Designing a minibinder against a HIRAN domain-containing protein

The target is a HIRAN domain-containing protein from Bacillales, and the sequence shown may be just one domain of it.

Target sequence: MGSSGYGAFGNYKQEGNEDLCFNEIKDVALEDVSRQEYLQNKGRLPVLMEEVCVMDSLHNKRIAVKSVHENLLIGYLPTTYSYLLSCMKKGIRYFGQVNYSTESPIPIVKVTLNAED

Starting minibinder, 67 residues: NLSYEEKRRLRLEALEETYEEAKKEKNKRKKKLLRKIYKYAKKNADNKKMQEQIERMVEYMRRILAQ

Computed backbone of the complex, before any changes:
């Protein structure tokens, strides 16, 4: 049976890593939104287009996103974005906006984030 | 007592008035954010389901400008 394509290229993992830090993080659903400060304190979800940023330190061992204006934690990035830790350690910061916010039938907030230059 | 169309017109007027103030903003980061909000709200101006969100977006723009 033919080989899969996976094993042939895994030896060299490089030059693109710094470029990953600058890829747009698009339409990402935040996790645990219903339990976080923003919803708890405001009684509502963030406004569409509300400016957000990735927090500069972990919260509950997770990468967290907060509202810039309200300074309240909204939710966590999925763990597939753990690579951002090394990017932020280099001093790269991430800002963006809420591009989806609905309370019914369950709270869902999606954000789009970009590296700030 | 206002009809949907009257409410929509007043909301769009508020959006345009707020954006005229946004054009005067000196802080480039704020100005870029305000422009993004304006374009998004304007694009959705005819969407009945977005009207409450547009109202909130106009209020948010005003808060940014008041900083």
């Amino acid at each position: 049976m033919g080989s899969s394509g996976y094993g042939a290229f895994g030896n060299y993992k490089q030059e693109g890593n710094e470029d990953l830090c600058f890829n747009e993080i698009k339409d990402v659903a935040l996790e645990d939104v219903s339990r976080q400060e923003y919803l708890q304190n405001k009684g509502r979800l963030p406004v569409l287009m509300e400016e957000v940023c990735v927090m500069d330190s972990l919260h509950n061992k997770r990468i967290a996103v907060k509202s810039v204006h309200e300074n309240l934690l909204i939710g966590y990035l999925p763990t597939t974005y753990s690579y951002l830790l090394s990017c932020m350690k280099k001093g790269i910061r991430y800002f963006g906006q809420v591009n989806y916010s609905t309370e019914s039938p369950i709270p869902i907030v999606k954000v789009t984030l970009n590296a700030e230059d | 007592n206002l009809s949907y169309e009257e409410k929509r017109r007043l909301r769009l007027e508020a959006l345009e008035e707020t954006y005229e103030e946004a054009k005067k903003e000196k802080n480039k980061r704020k100005k870029k954010l305000l422009r993004k909000i304006y374009k998004y709200a304007k694009k959705n101006a005819d969407n009945k389901k977005m009207q409450e969100q547009i109202e909130r977006m106009v209020e948010y723009m005003r808060r940014i400008l008041a900083q």

The site spans the target's strands and loops. Its hydrophobic stretch of Val47, Leu48 and Met49 leads into acidic Glu50 and Glu51, with Lys42, Arg44, His69, Glu70 and Phe95 also nearby.

All structures and binding outcomes here are computed, and none has been checked by experiment. Every change is made in the binder, and each mutant is compared with the parent sequence, meaning the best design so far.

Problem. What does p.Ile37Tyr do in helix 2?

Solution. The modelled interface deteriorates sharply. Ile37 only grazes the target's Met49 and Gln97, yet the mutant cannot be placed reliably. There may be too little room for an aromatic ring.

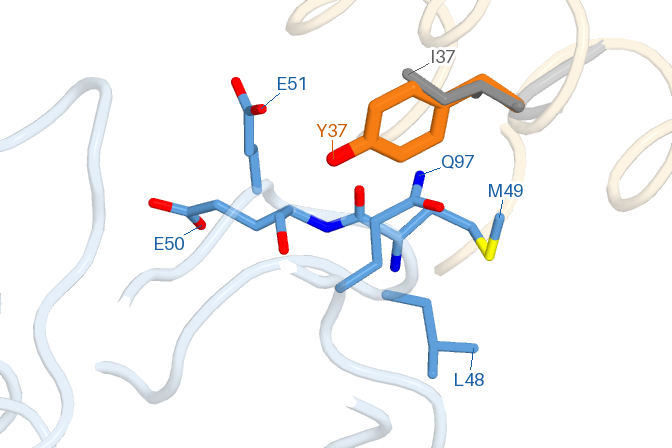
The p.Ile37Tyr mutant laid onto the parent's pose near target Met49 and Gln97, with the old side chain gray, the new one orange and target residues blue. Here and below, any dashes link polar atoms that lie close in one sampled model; the text goes by what most predictions agree on, which may be fewer bonds.

Problem. How does the charge reversal p.Arg63Glu fare in helix 3?

Solution. Predicted affinity is higher, and this becomes the parent sequence. Arg63 forms a salt bridge with the target's Glu70 but lies close to its positive Arg44. Glu63 hydrogen-bonds to the target's His69. That bond and relief from Arg44 plausibly outweigh the new repulsion from Glu70.

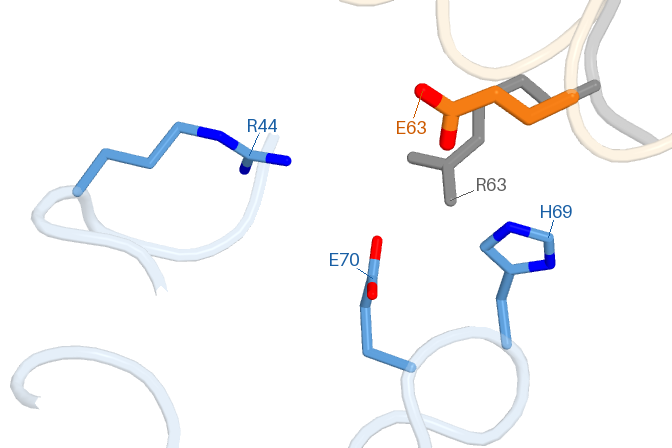
Position 63 in p.Arg63Glu, with target Arg44, His69 and Glu70.

Problem. What follows from p.Arg29Gly + p.Gln67Asn, in helix 2 and at the chain's end?

Solution. The pair is predicted to impair binding severely, and no dependable pose emerges. In the parent, Arg29 forms salt bridges with the target's Glu51 and Glu116 and rests against its Phe95, while Gln67 hydrogen-bonds to its His69. Glycine removes the charge and asparagine shortens the reach, so either could be responsible.

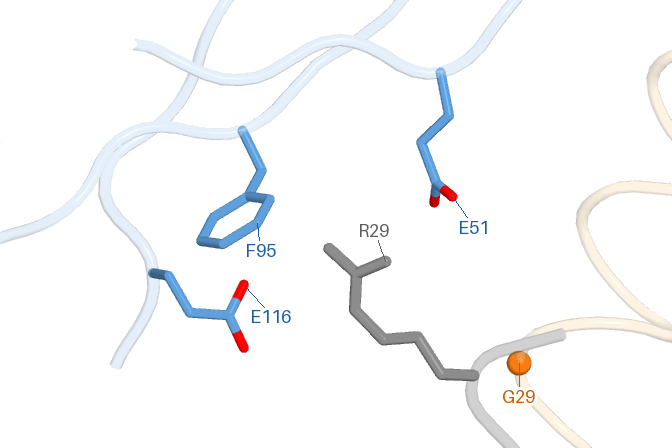
The p.Arg29Gly change, with target Glu51, Phe95 and Glu116.

Problem. And p.Arg29Glu + p.Gln67His, at the same positions?

Solution. Predicted affinity is far lower, with the binder's placement uncertain. Glutamate would face the target's acidic Glu51 and Glu116, and histidine may not reproduce glutamine's bond to the target's His69. This mutant cannot separate the effects.

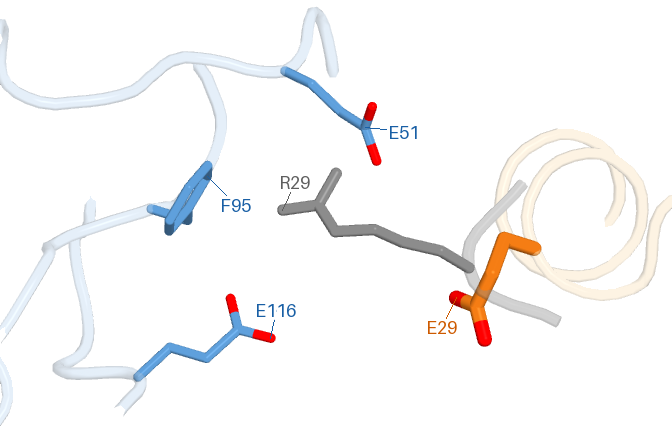
The p.Arg29Glu change, with target Glu51, Phe95 and Glu116.

Problem. What happens in helix 3 with p.Arg56Lys + p.Glu63Ile?

Solution. Together they are predicted to be very harmful, leaving no trustworthy pose. Lysine keeps the charge of Arg56, which lies against the target's Val47, but alters its shape. Isoleucine cannot make Glu63's hydrogen bond to the target's His69. Neither change can be singled out.

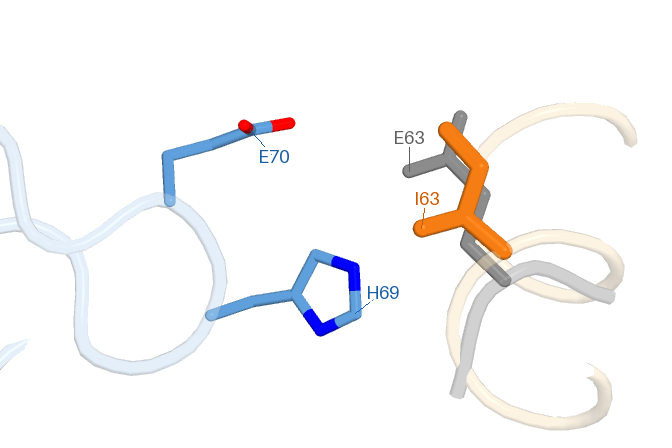
The p.Glu63Ile change, with target His69 and Glu70.

Problem. What does p.Arg29Glu do alone?

Solution. The modelled interface deteriorates greatly, and the pose is again unreliable. This change is thus sufficient without any at position 67, probably because attraction to the target's Glu51 and Glu116 turns into repulsion.

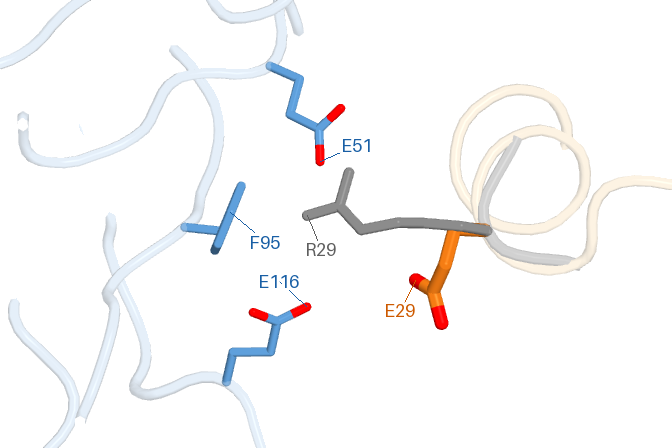
The p.Arg29Glu mutant laid onto the parent's pose, with target Glu51, Phe95 and Glu116.

Problem. How does p.Lys43Glu + p.Met57Phe, in helices 2 and 3, compare?

Solution. Predicted affinity falls steeply. Position 43 has no lasting target contact in either form, and Phe57, like methionine, meets the target's Leu48 and Met49. Around them, binder Ile37 gains the target's Met49 as Tyr40 loses it, binder Tyr60 leaves the target's His69, and Glu63 moves away from the target's Glu70. The ring may shift the helices, though the charge reversal could also contribute.

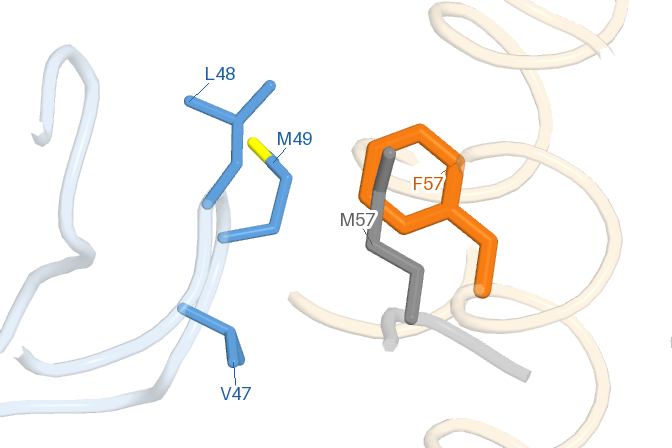
The p.Met57Phe change, with target Val47, Leu48 and Met49.

Problem. What is the effect of p.Gln53His in helix 3?

Solution. It is predicted to be helpful and joins the parent sequence. Both side chains lie against the target's Leu48, so the contacts do not explain the gain. A flat ring may cover the leucine better than a flexible amide.

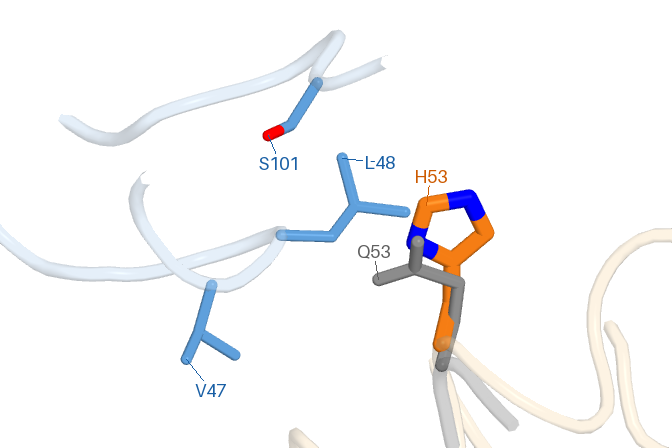
Position 53 in p.Gln53His, with target Val47, Leu48 and Ser101.

Problem. What about p.Met57Leu, one turn further along?

Solution. Predicted affinity is much lower. Met57 nestles against the target's Leu48 and Met49, whereas the mutant finds no convincing pose. Leucine is also hydrophobic, so its shorter, branched shape is the likely difficulty.

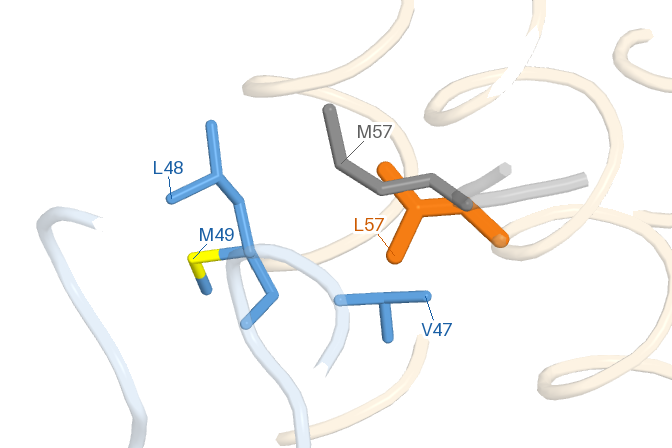
Position 57 in p.Met57Leu, with target Val47, Leu48 and Met49.

Problem. How does p.Arg29Gly behave as a single change?

Solution. It is predicted to impair binding greatly. The salt bridges to the target's Glu51 and Glu116 vanish, and glycine makes no steady contact. A new bridge from binder Arg56 to the target's Glu103 apparently cannot compensate.

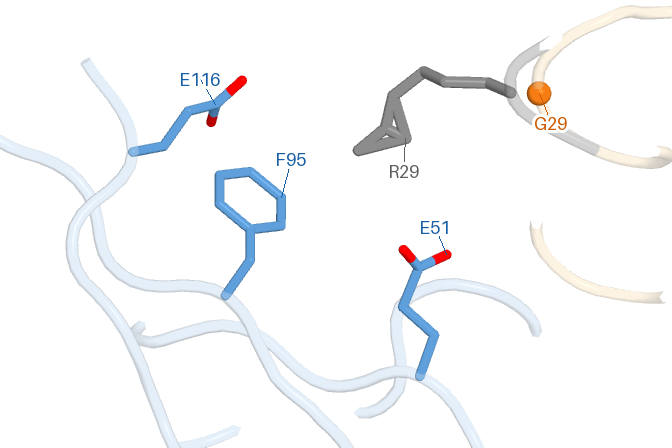
Position 29 in p.Arg29Gly, with target Glu51, Phe95 and Glu116.

Problem. What comes of p.Arg29Lys + p.Tyr60Met, in helices 2 and 3?

Solution. The modelled interface deteriorates badly, with no settled pose. Lysine keeps the positive charge but lacks arginine's broad, forked tip. Methionine replaces a ring that touches the target's Val47, Glu50 and His69 and hydrogen-bonds to the backbone of its Glu51. Whether lysine alone would serve remains open.

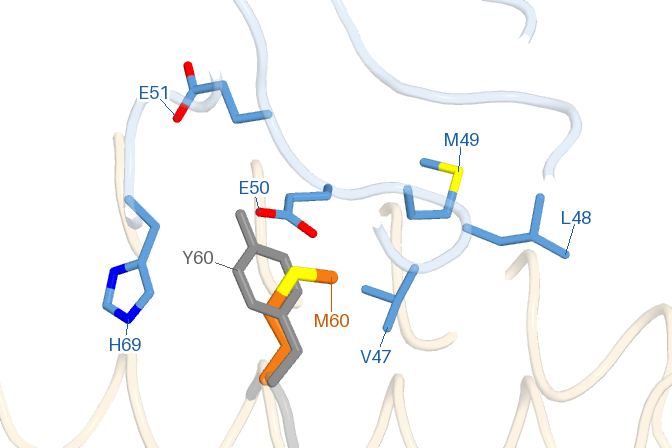
The p.Tyr60Met change, with target Val47, Glu50, Glu51 and His69.

Problem. What does p.Met57His bring to helix 3?

Solution. This is predicted to be very harmful, and the binder's position becomes doubtful. A rigid, polar ring seems a poor substitute for pliable methionine against the target's Leu48 and Met49.

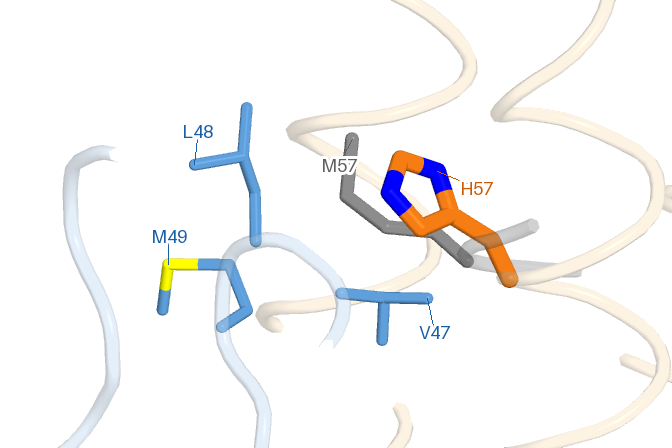
Position 57 in p.Met57His, with target Val47, Leu48 and Met49.

Problem. How does p.Arg29Asp fare?

Solution. Predicted affinity drops a long way. The short acid has no stable target contact, and the bridges to the target's Glu51 and Glu116 are gone. Binder Arg56 and Met57 pick up the target's Glu103 and Val47 respectively, seemingly too little in exchange.

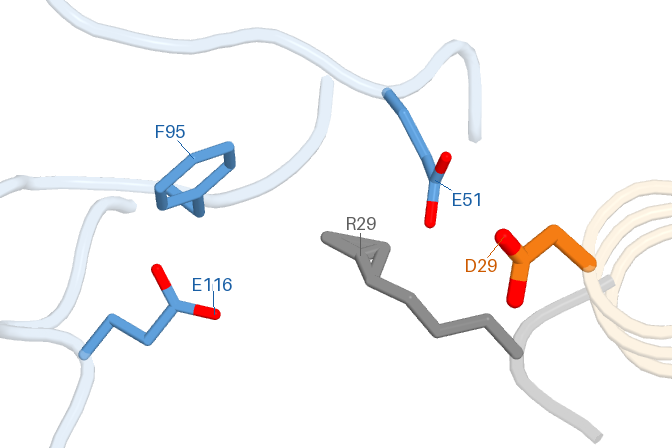
Position 29 in p.Arg29Asp, with target Glu51, Phe95 and Glu116.

Problem. What does p.Lys36Leu do in helix 2?

Solution. It is predicted to impair binding, though more moderately. Lysine and leucine both just brush the target's Met49 and Gln97, so the contacts offer no explanation.

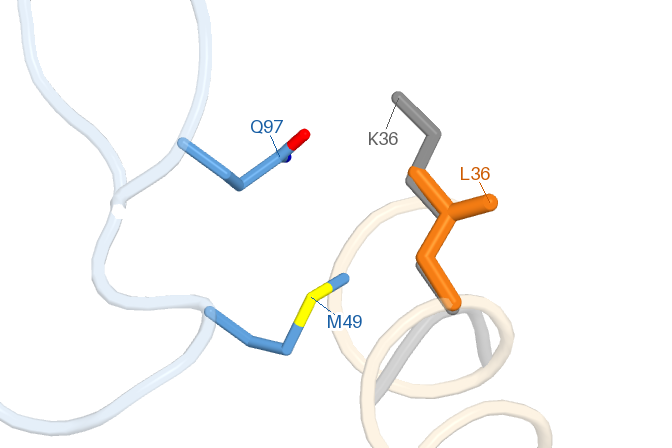
Position 36 in p.Lys36Leu, with target Met49 and Gln97.

Problem. What results from p.Glu25Ser + p.Leu33Ala, in a loop and in helix 2?

Solution. The modelled interface improves, and both changes enter the parent sequence. Position 25 stays clear of the target. Leu33 lies against the target's Glu51 and Gln97, while Ala33 meets its His69. Binder Ile37 gains the target's Met49, Met57 gains its Val47, and Arg56 trades Val47 for a salt bridge with its Glu103. Binder Tyr60 loses the target's His69 and the bond to Glu51's backbone. The smaller alanine may let the binder resettle, but the credit belongs to the pair.

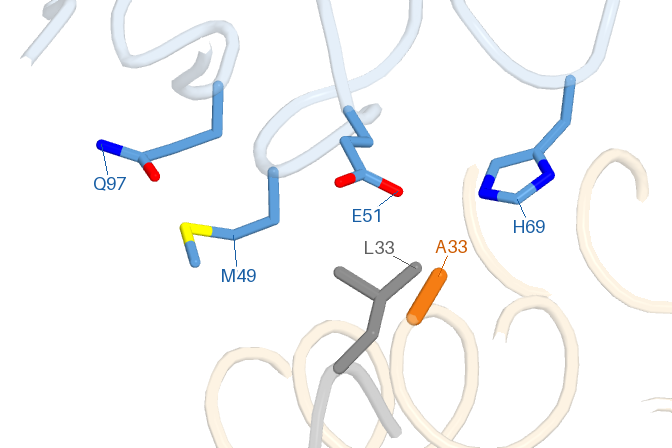
The p.Leu33Ala change, with target Met49, Glu51, His69 and Gln97.

Problem. How does p.Met57Leu fare in this parent sequence?

Solution. Predicted affinity is again far lower, without a credible pose. Met57 now lies against the target's Val47 and Leu48, and its long, unbranched shape still appears to matter.

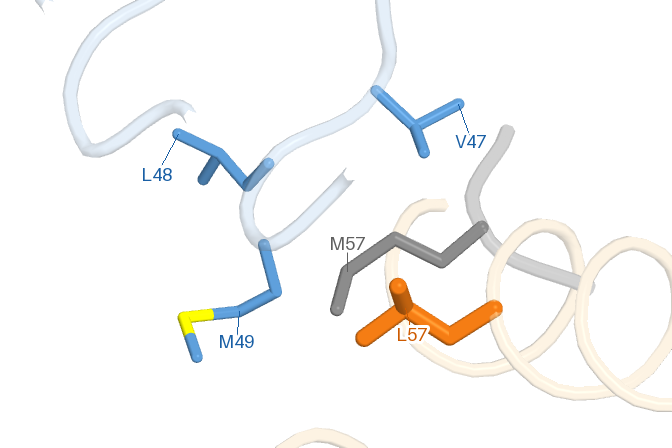
The p.Met57Leu change, with target Val47, Leu48 and Met49.

Problem. What is the effect of p.Arg29Leu?

Solution. It is predicted to be harmful. In this parent, Arg29 pairs with the target's Glu51 and leans on its Phe95. Leucine keeps neither contact and only skims the target's His69, suggesting that hydrophobic bulk cannot replace arginine's charge and reach.

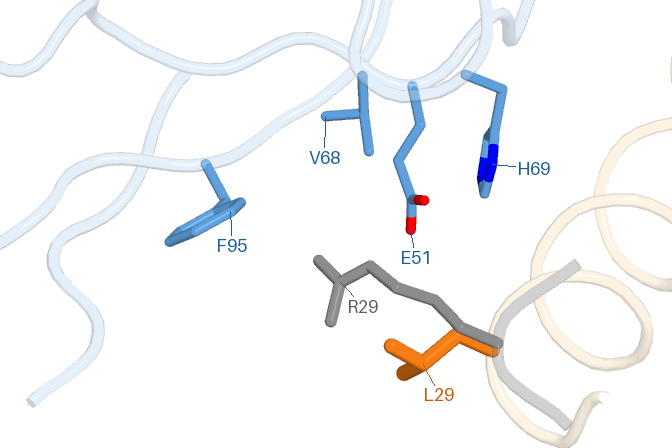
Position 29 in p.Arg29Leu, with target Glu51, Val68, His69 and Phe95.

Problem. And p.Arg29Gly in this parent sequence?

Solution. The modelled interface deteriorates, though less steeply than with glycine earlier. Contact with the target's Glu51 and Phe95 gives way to a faint touch on its His69. The resettled binder may depend less on Arg29 while still benefiting from it.

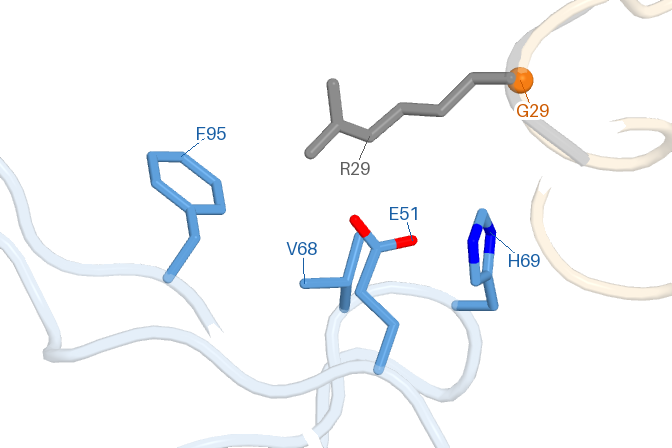
The p.Arg29Gly change, with target Glu51, Val68, His69 and Phe95.

The best design carries p.Glu25Ser + p.Leu33Ala + p.Gln53His + p.Arg63Glu. Its interface is modelled with confidence, and its predicted affinity is far higher than at the start.

Final sequence: NLSYEEKRRLRLEALEETYEEAKKSKNKRKKKALRKIYKYAKKNADNKKMQEHIERMVEYMREILAQ

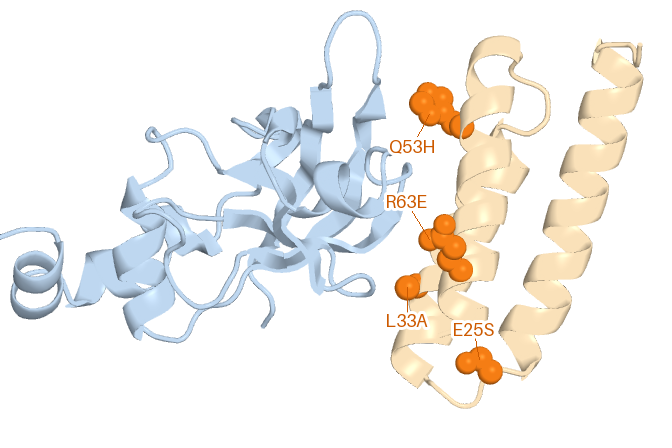
The whole final complex, with the target pale blue, the binder pale orange and side chains that differ from the start as orange spheres.

The predictions favor a binder that covers the target's Val47, Leu48 and Met49, using Ile37, Tyr40, Met50, His53, Met57 and Tyr60. Shape appears to matter here: position 57 prefers flexible methionine, position 53 histidine over glutamine, and position 33 does well as alanine when paired with Ser25.

Around that patch, the models favor complementary charges. Binder Arg29 meets the target's Glu51 and Phe95, Arg56 meets its Glu103, and Glu63 ends up bridging to its Lys42 and Arg44 despite nearby Glu70. Binder Ala33, Ile64 and Gln67 gather around the target's His69.

The predictions argue against acids, glycine or leucine at binder position 29, leucine or histidine at 57, tyrosine at 37 and leucine at 36. Replacements for Arg56, Tyr60 and Gln67 appear only in pairs, so the case for keeping those residues is less certain.